The target was a bacterial NAD(P)-binding domain-containing protein, with this sequence: MKIVIIGGTGLIGSNVTNKLRQLGHTVIAGSPSTGINALTGEGLSDALENADVVVDLSNSPSFEDGPAIQFFQTVGRNILSAERNAGVKHHVILSIVGTHLMEGMGYMRAKKIQEDLVKSSGLPYTIVRSTLFFWKF

The starting design was a 66-residue minibinder: ESLFRQFVRALGFDPDNPPLDELRRIHASAITSVLVRAVLRSGRISERSLEKAGIRFEFEERPAPQ

Predicted complex (target, then binder):
């Protein structure tokens, strides 16, 4: 498969990239340092060409709910639009257990908004939620 | 007792002096394994949840329409 990992140069993203490459898959690790900026849209359409799966591991640089909401809305819209244009088969995000129960808590509200963008995208998706211990990666 | 302290104790560490770097590494390793599973099994995940390294994971999936 061809897999594109947004946030692919961070701790989790580099580990996932390495593991999938070891299994024989083609993996693009996307970040501003690799010329792929999901916030601006730079490099997305080229990276997603012939991609089977996109994994979005991007995270807001701010935990304030206003900026975090803006970040996840902008990035989510850019990635999902590029996926639709490229015919990407599946979208994967990493989220947090309890987003729908704690959406009154700033950052958790931003994560729920991210999930809702994915659910309303019309694309096939997987949302992976983990227990909230070390949400900073 | 908080959930974080319970997690630290369940892994055999001292919750009053948690090894934060190691806990972060354990958490990151578990997430990595689960994300690789989600990629390789996209559209075919049957379980609603699983536990890895004392960390609970939940899945919500929508495959392509038939």
């Amino acid at each position: 498969m061809k897999i594109v990992i947004i946030g692919g140069t961070g701790l989790i993203g580099s580990n996932v990239t390495n593991k999938l490459r070891q299994l024989g898959h083609t993996v693009i690790a996307g970040s501003p340092s690799t010329g792929i900026n999901a916030l601006t849209g730079e490099g997305l359409s080229d990276a997603l060409e012939n991609a089977d799966v996109v994994v979005d591991l991007s995270n807001s640089p701010s935990f304030e709910d206003g900026p975090a909401i803006q970040f996840f809305q902008t990035v989510g819209r850019n990635i999902l639009s590029a996926e639709r244009n490229a015919g990407v088969k599946h979208h994967v995000i990493l989220s947090i257990v309890g987003t729908h129960l704690m959406e009154g808590m700033g950052y958790m509200r931003a994560k729920k908004i991210q999930e809702d963008l994915v659910k309303s995208s019309g694309l096939p998706y997987t949302i992976v939620r983990s227990t909230l211990f070390f949400w900073k990666f | 007792e908080s959930l974080f302290r319970q997690f630290v104790r369940a892994l055999g560490f001292d919750p009053d002096n948690p090894p934060l770097d190691e806990l972060r590494r354990i958490h990151a390793s578990a997430i990595t394994s689960v994300l690789v599973r989600a990629v390789l099994r996209s559209g075919r995940i049957s379980e609603r949840s699983l536990e890895k390294a004392g960390i609970r994971f939940e899945f919500e999936e929508r495959p392509a329409p038939q």

The site had two main parts. The binder's second helix laid Ile31, Leu35, Val36 and Val39 against a hydrophobic surface that included target Ile12, Val16, Leu20, Val53 and Val128. Its second strand paired with the target's backbone from Tyr125 to Thr131. All structures here were computer models, and the effects on binding were predicted from them, not measured.

## Variant 1: H27Q, T32A, S42Q, I55V

In the starting design, binder His27 hydrogen-bonded to the backbone of target Phe134, while Thr32 lay against target Asn15 and Val16. Binder Ser42 met target His90, and Ile55 grazed target Thr131.

The four replacements were predicted to improve binding, and this variant became the current lead. Gln27 now rested on target Phe133 and Trp135, while Ala32, Gln42 and Val55 reached target Lys19, Val53 and Ser130, respectively. The smaller alanine may have let the helix settle better, though no single replacement could be credited.

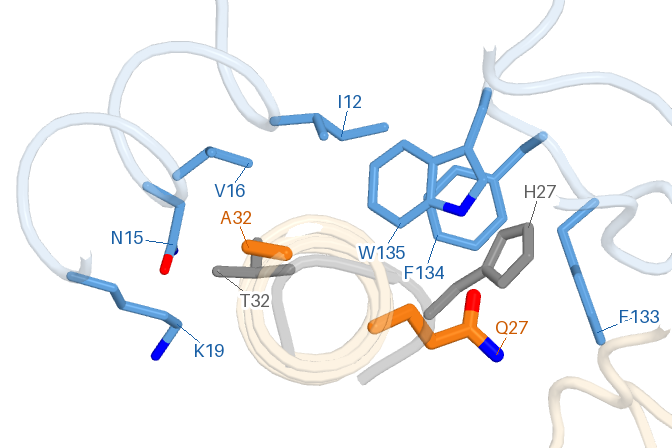
H27Q and T32A near target Asn15, Val16, Lys19 and Phe133 to Trp135, with old side chains gray, new ones orange and target residues blue. Only one of the repeated predictions is pictured each time, with dashes for its possible hydrogen bonds; only those that persist from model to model count as bonds in the text.

## Variant 2: S33T, E61Q

Binder Ser33, on the helix, only brushed target Lys19, whereas Glu61, on the strand, hydrogen-bonded to target Thr126.

The predicted affinity with S33T and E61Q roughly equalled that of the current lead, which was retained. Thr33 stayed peripheral and Gln61 lost the hydrogen bond, suggesting that this bond contributed little.

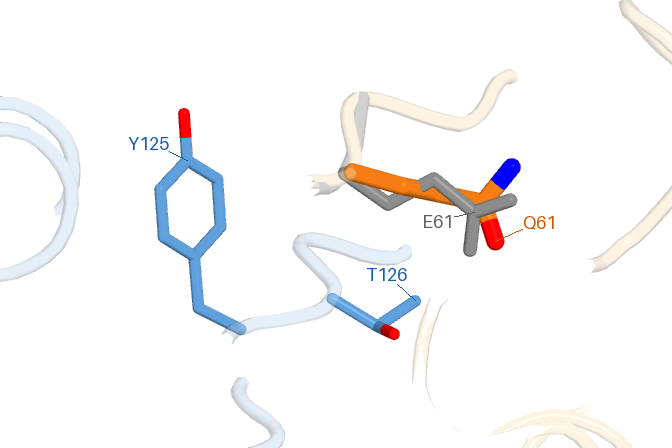
E61Q beside target Tyr125 and Thr126.

## Variant 3: Q42L, F57R, E58V

Binder loop residue Gln42 touched target Val53 and His90. On the strand, Phe57 covered target Ser130, and Glu58 contacted target Val97 and paired with the backbone of Arg129.

With these replacements applied, predicted binding was greatly reduced. Leu42 had no stable partner, Arg57 shifted to target Val97, and Val58 lost the backbone pairing. Exchanging an aromatic ring for a charge may have unsettled the strand.

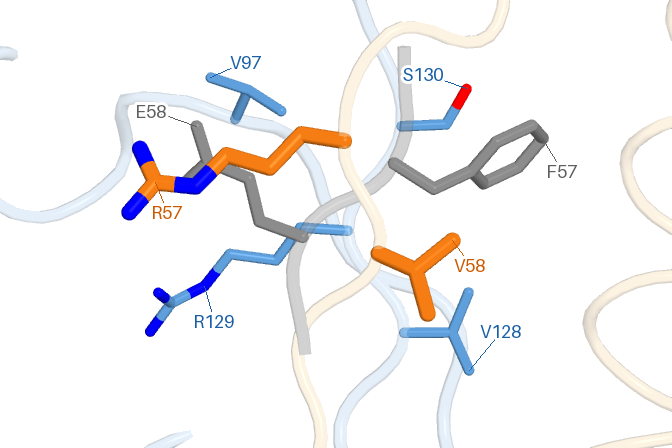
F57R and E58V with target Val97 and Val128 to Ser130.

## Variant 4: V34W, E60Q

Binder Val34, on the helix, scarcely reached target Val128. Glu60, on the strand, formed salt bridges with target Lys119 and Arg129.

Edited this way, the binder was expected to bind far less strongly. Gln60 kept its backbone pairing and hydrogen-bonded to target Arg129, but both salt bridges were gone, and Trp34 gained no contact for its bulk. The lost charge was a likely cause, although the tryptophan may have contributed.

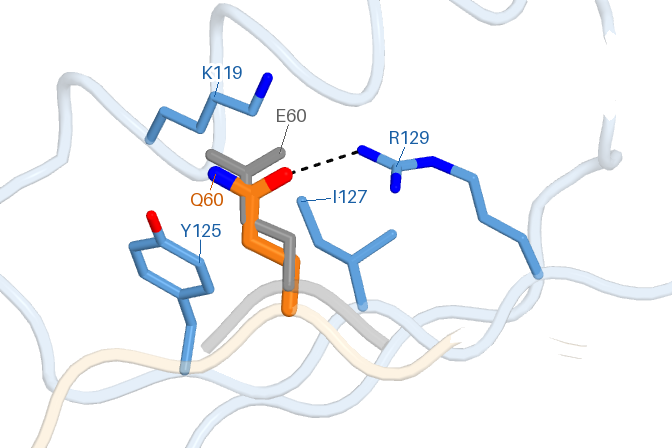
E60Q among target Lys119, Ile127 and Arg129.

## Variant 5: L23Y, A28Q, V39H

Along the binder's second helix, Leu23 grazed target Phe134, Ala28 sat against target Leu11, and Val39 nestled among target Ile3, Leu20 and Val53.

Carrying these replacements, the binder formed a much weaker predicted interaction than the current lead. It could not be placed reliably, so its new contacts were unknown. Larger, polar side chains at positions 28 and 39 plausibly suited their hydrophobic surroundings poorly.

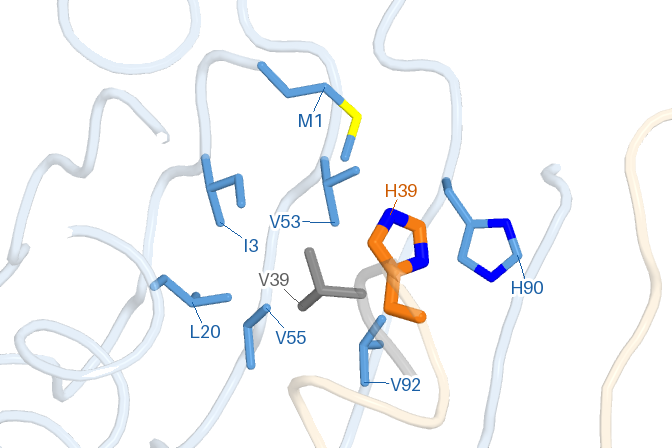
V39H with target Ile3, Leu20 and Val53.

## Variant 6: R56W, F57W

On the binder's strand, Arg56 made backbone hydrogen bonds with target Thr131, and Phe57 lay over target Ser130.

In this binder, the two tryptophans sharply reduced computed binding. Trp56 kept the backbone bonds and added target Val97, while Trp57 added target Val128 and Leu132. Elsewhere, binder Phe4 and Arg24 lost contact with target Phe133 and Leu11, respectively. The large rings may have gained local contact at the cost of displacing the helices.

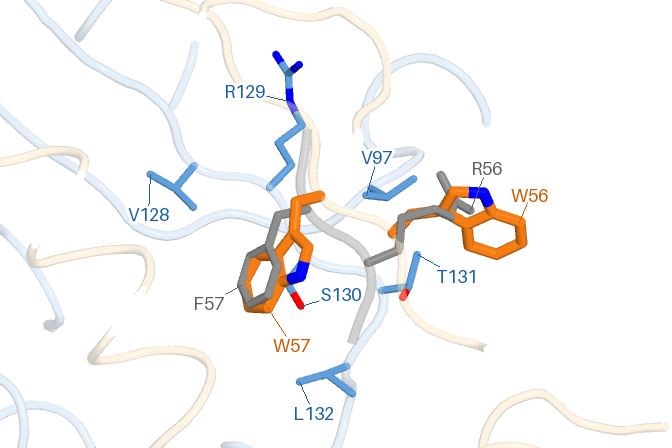
R56W and F57W beside target Val97 and Val128 to Leu132.

## Variant 7: L3D, L40A

Leu3, in the binder's first helix, touched target Phe133. Leu40, in the second, touched target His25.

L3D and L40A had essentially no predicted effect on binding, and neither was adopted. Neither new side chain held a consistent contact, so both leucines appeared dispensable.

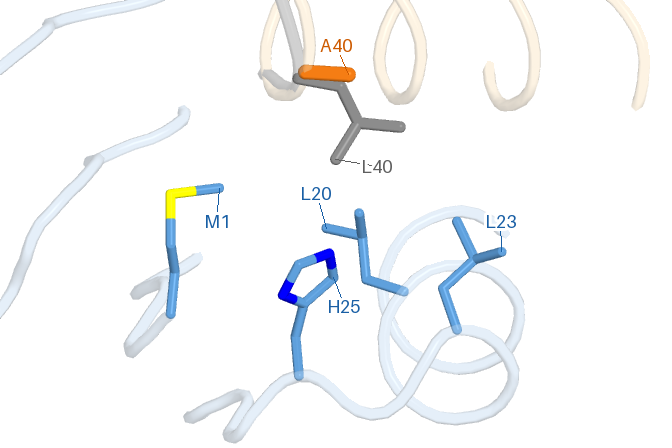
L40A near target Leu20, Leu23 and His25.

## Variant 8: R24V, S33W, V39Y, R62E

On the binder's helix, Arg24 met target Leu11 and Trp135, Ser33 skimmed target Lys19, and Val39 faced target Ile3, Leu20 and Val53. On the strand, Arg62 bonded to the backbones of target Lys119 and Tyr125.

The computed affinity of this variant trailed far behind that of the current lead. No dependable binding arrangement emerged. As in variant 5, a large ring at position 39 may have overfilled a space suited to valine, but the other replacements could also have been responsible.

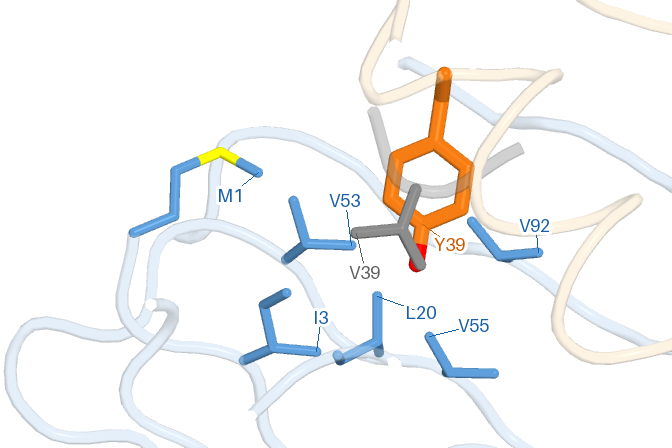
V39Y with target Ile3, Leu20 and Val53.

## Variant 9: L3E, F59I, R62K

Binder Leu3 rested on target Phe133, and strand residue Phe59 on target Val128. Arg62 paired with target Tyr125 and bonded to the backbone of Lys119.

With these replacements applied, predicted binding was enhanced, giving a new current lead. Glu3 and Ile59 kept their predecessors' partners, while Lys62 held target Tyr125 but released Lys119. Binder Gln27 gained a hydrogen bond to the backbone of target Phe133, and Ile31 reached target Ser130. Isoleucine, compact and well suited to strands, may have allowed a closer fit, although its effect was not isolated.

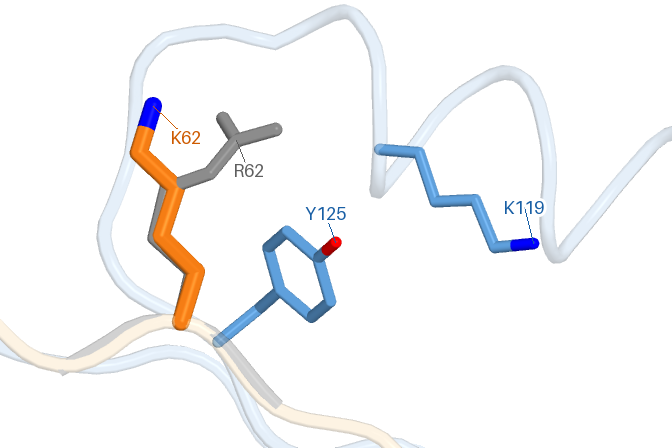
R62K beside target Lys119 and Tyr125.

## Variant 10: A38W, L40S, V55N

Near the end of the binder's second helix, Ala38 faced target Val92 and Thr126, and Leu40 met target His25. Binder Val55 lightly touched target Ser130 and Thr131.

With these edits, the binder was expected to hold the target much less strongly. All three new residues made only glancing contacts. Since alanine had been tolerated at position 40, a likelier cause was that tryptophan could not fit where Ala38 had been.

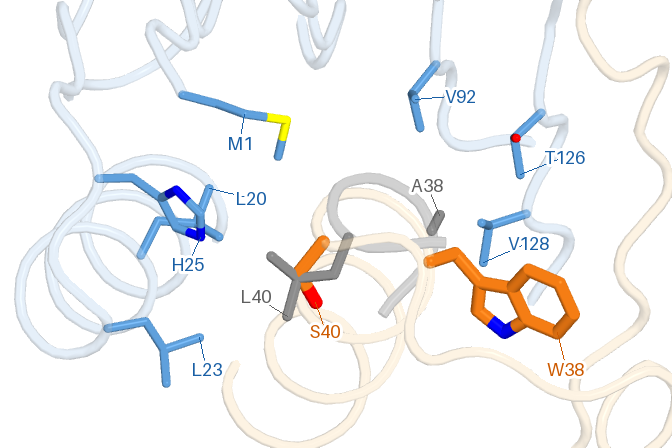
A38W and L40S near target His25, Val92 and Thr126.

## Variant 11: R24E, A28P, R56Y

Binder Arg24 and Ala28 both leaned on target Leu11, with Arg24 also reaching target Phe134. Arg56 bonded through its backbone to target Thr131.

Carrying these replacements, the binder made a modelled interaction far weaker than the current lead's. Glu24 disengaged, Pro28 still met target Leu11, and Tyr56 retained only part of the hydrogen bonding to target Thr131. Proline lacks the backbone NH that a helix relies on, so it may have strained this one.

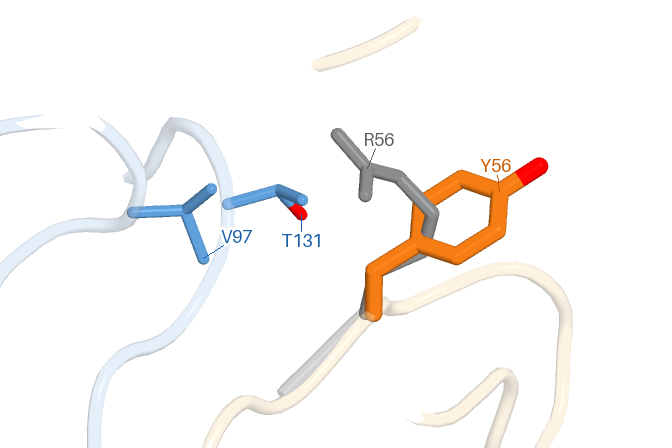
R56Y with target Val97 and Thr131.

## Variant 12: A28S, F57Y, P63S

Binder Ala28 touched target Leu11, Phe57 covered target Val128 and Ser130, and loop residue Pro63 brushed target Pro124.

These modest chemical changes greatly reduced predicted binding. Ser28 and Ser63 kept similar contacts, but Tyr57 lost target Val128, and binder Gln42 left target Val53 and His90. Burying a hydroxyl without a partner is costly, which may have mattered at position 28 or 57.

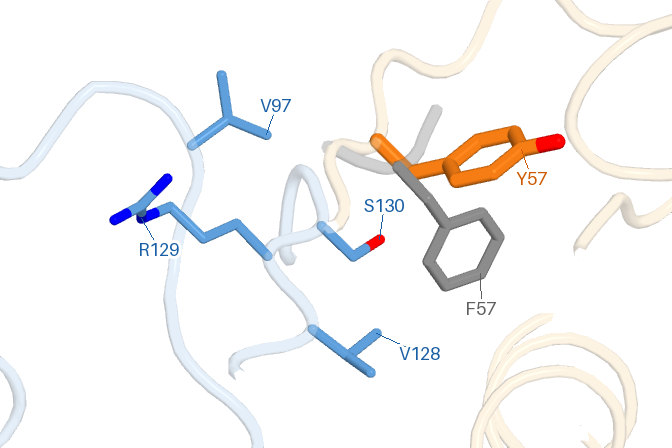
F57Y beside target Val97, Val128 and Ser130.

## Variant 13: G54H, E61Q

Gly54, in a binder loop, grazed target Phe133. Glu61 lay against target Thr126 and hydrogen-bonded to it.

G54H and E61Q improved predicted binding, and both entered the current lead. His54 found no lasting partner, and Gln61 touched target Thr126 without the hydrogen bond. The backbone of binder Gly43 now bonded to that threonine, and Glu60 settled against target Lys119. The contacts did not clearly explain the gain, and E61Q had brought none alongside S33T.

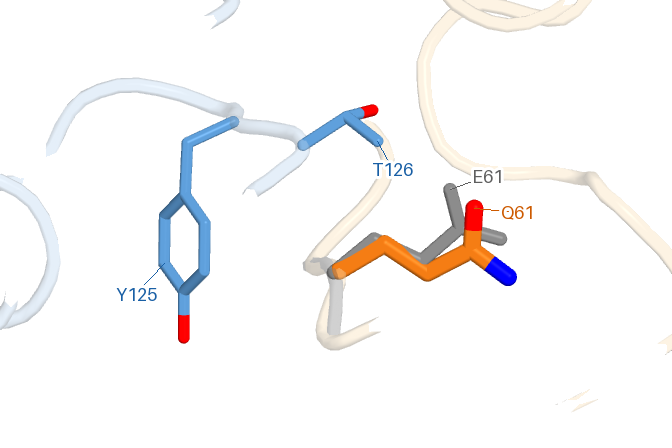
E61Q with target Tyr125 and Thr126.

## Variant 14: L40I, R56V

Binder Leu40 contacted target His25, while Arg56 both rested on target Thr131 and made backbone bonds to it.

The predicted affinity with L40I and R56V about matched that of the current lead, which stayed unchanged. Ile40 still met target His25, and Val56 preserved the backbone bonds. Position 56 therefore seemed to work mainly through its backbone.

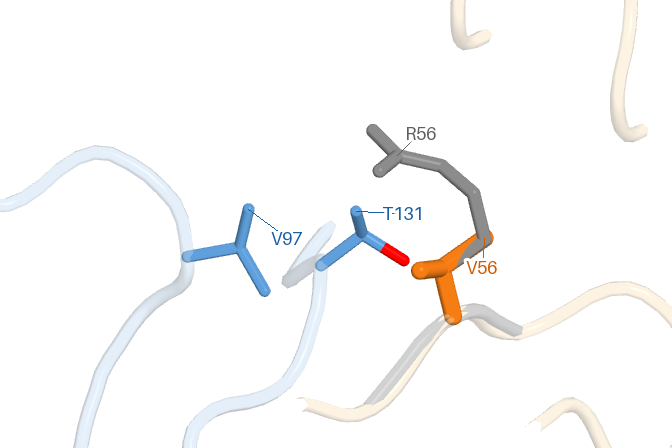
R56V near target Val97 and Thr131.

## Variant 15: E3P, F57K

Binder Glu3 touched target Phe133, and Phe57 lay across target Val128 and Ser130.

With E3P and F57K applied, computed binding fell steeply. Pro3 kept its contact, but Lys57 lost target Val128, and neighbouring Arg56 lost part of its hold on target Thr131. Position 3 had accepted other replacements, so removal of the phenyl ring was the likelier cause.

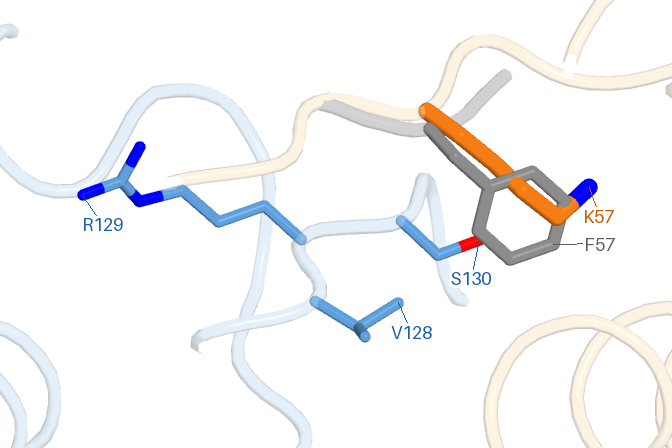
F57K beside target Val128, Arg129 and Ser130.

## Variant 16: S29L, K62R

Binder Ser29, on the helix, skimmed target Asn15 and Lys19. Lys62 paired with target Tyr125.

So edited, the binder was expected to bind about as strongly, and the current lead was kept. Leu29 remained peripheral, while Arg62 added hydrogen bonds to the backbones of target Lys119 and Leu123. Such bonds may have yielded little because they competed with water.

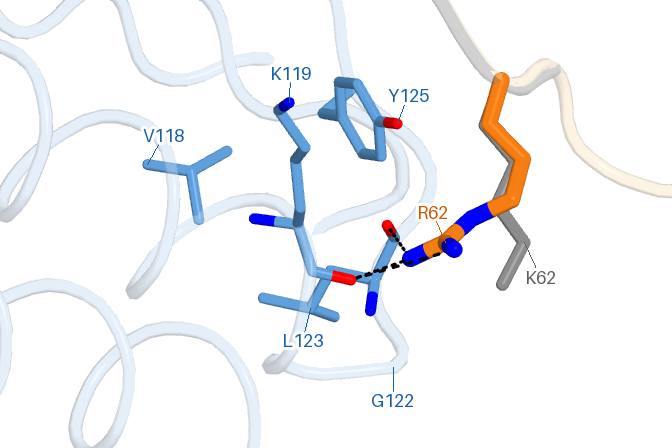
K62R with target Lys119, Leu123 and Tyr125.

## The resulting design

Variant 13 was the best overall, with far stronger predicted binding than the start. It carried L3E, H27Q, T32A, S42Q, G54H, I55V, F59I, E61Q and R62K.

Its sequence was: ESEFRQFVRALGFDPDNPPLDELRRIQASAIASVLVRAVLRQGRISERSLEKAHVRFEIEQKPAPQ

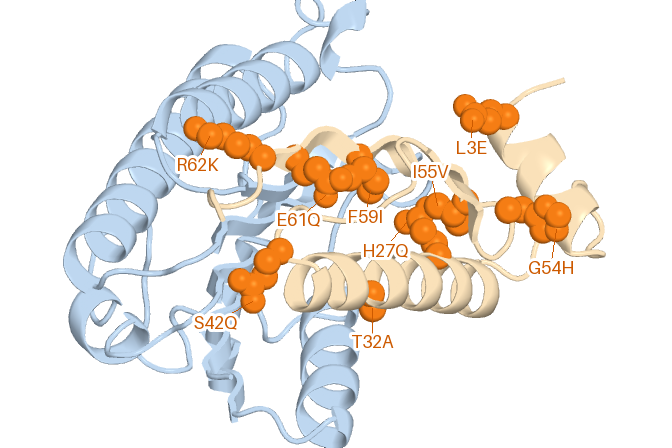
The final complex, with the target pale blue, the binder pale orange and side chains that differ from the start as orange spheres.

The predictions favored a binder helix presenting aliphatic Ile31, Leu35, Val36 and Val39 to the target's hydrophobic face, with small alanines at positions 28, 32 and 38. Beside it, they favored a strand paired through the backbones of binder positions 56, 58, 60 and 62. That strand did best with Phe57 and Ile59 over target Val128, and with a negatively charged Glu60 bridging target Lys119 and Arg129.

Binder positions 3, 29, 40 and 56 tolerated some variety. Because replacements always came in groups, individual preferences remained inferences. Still, the predictions argued against bulky residues at binder positions 38 and 39, polar residues or proline at 28, loss of the charge at 60, and exchange of Phe57 for a charged residue or a larger ring.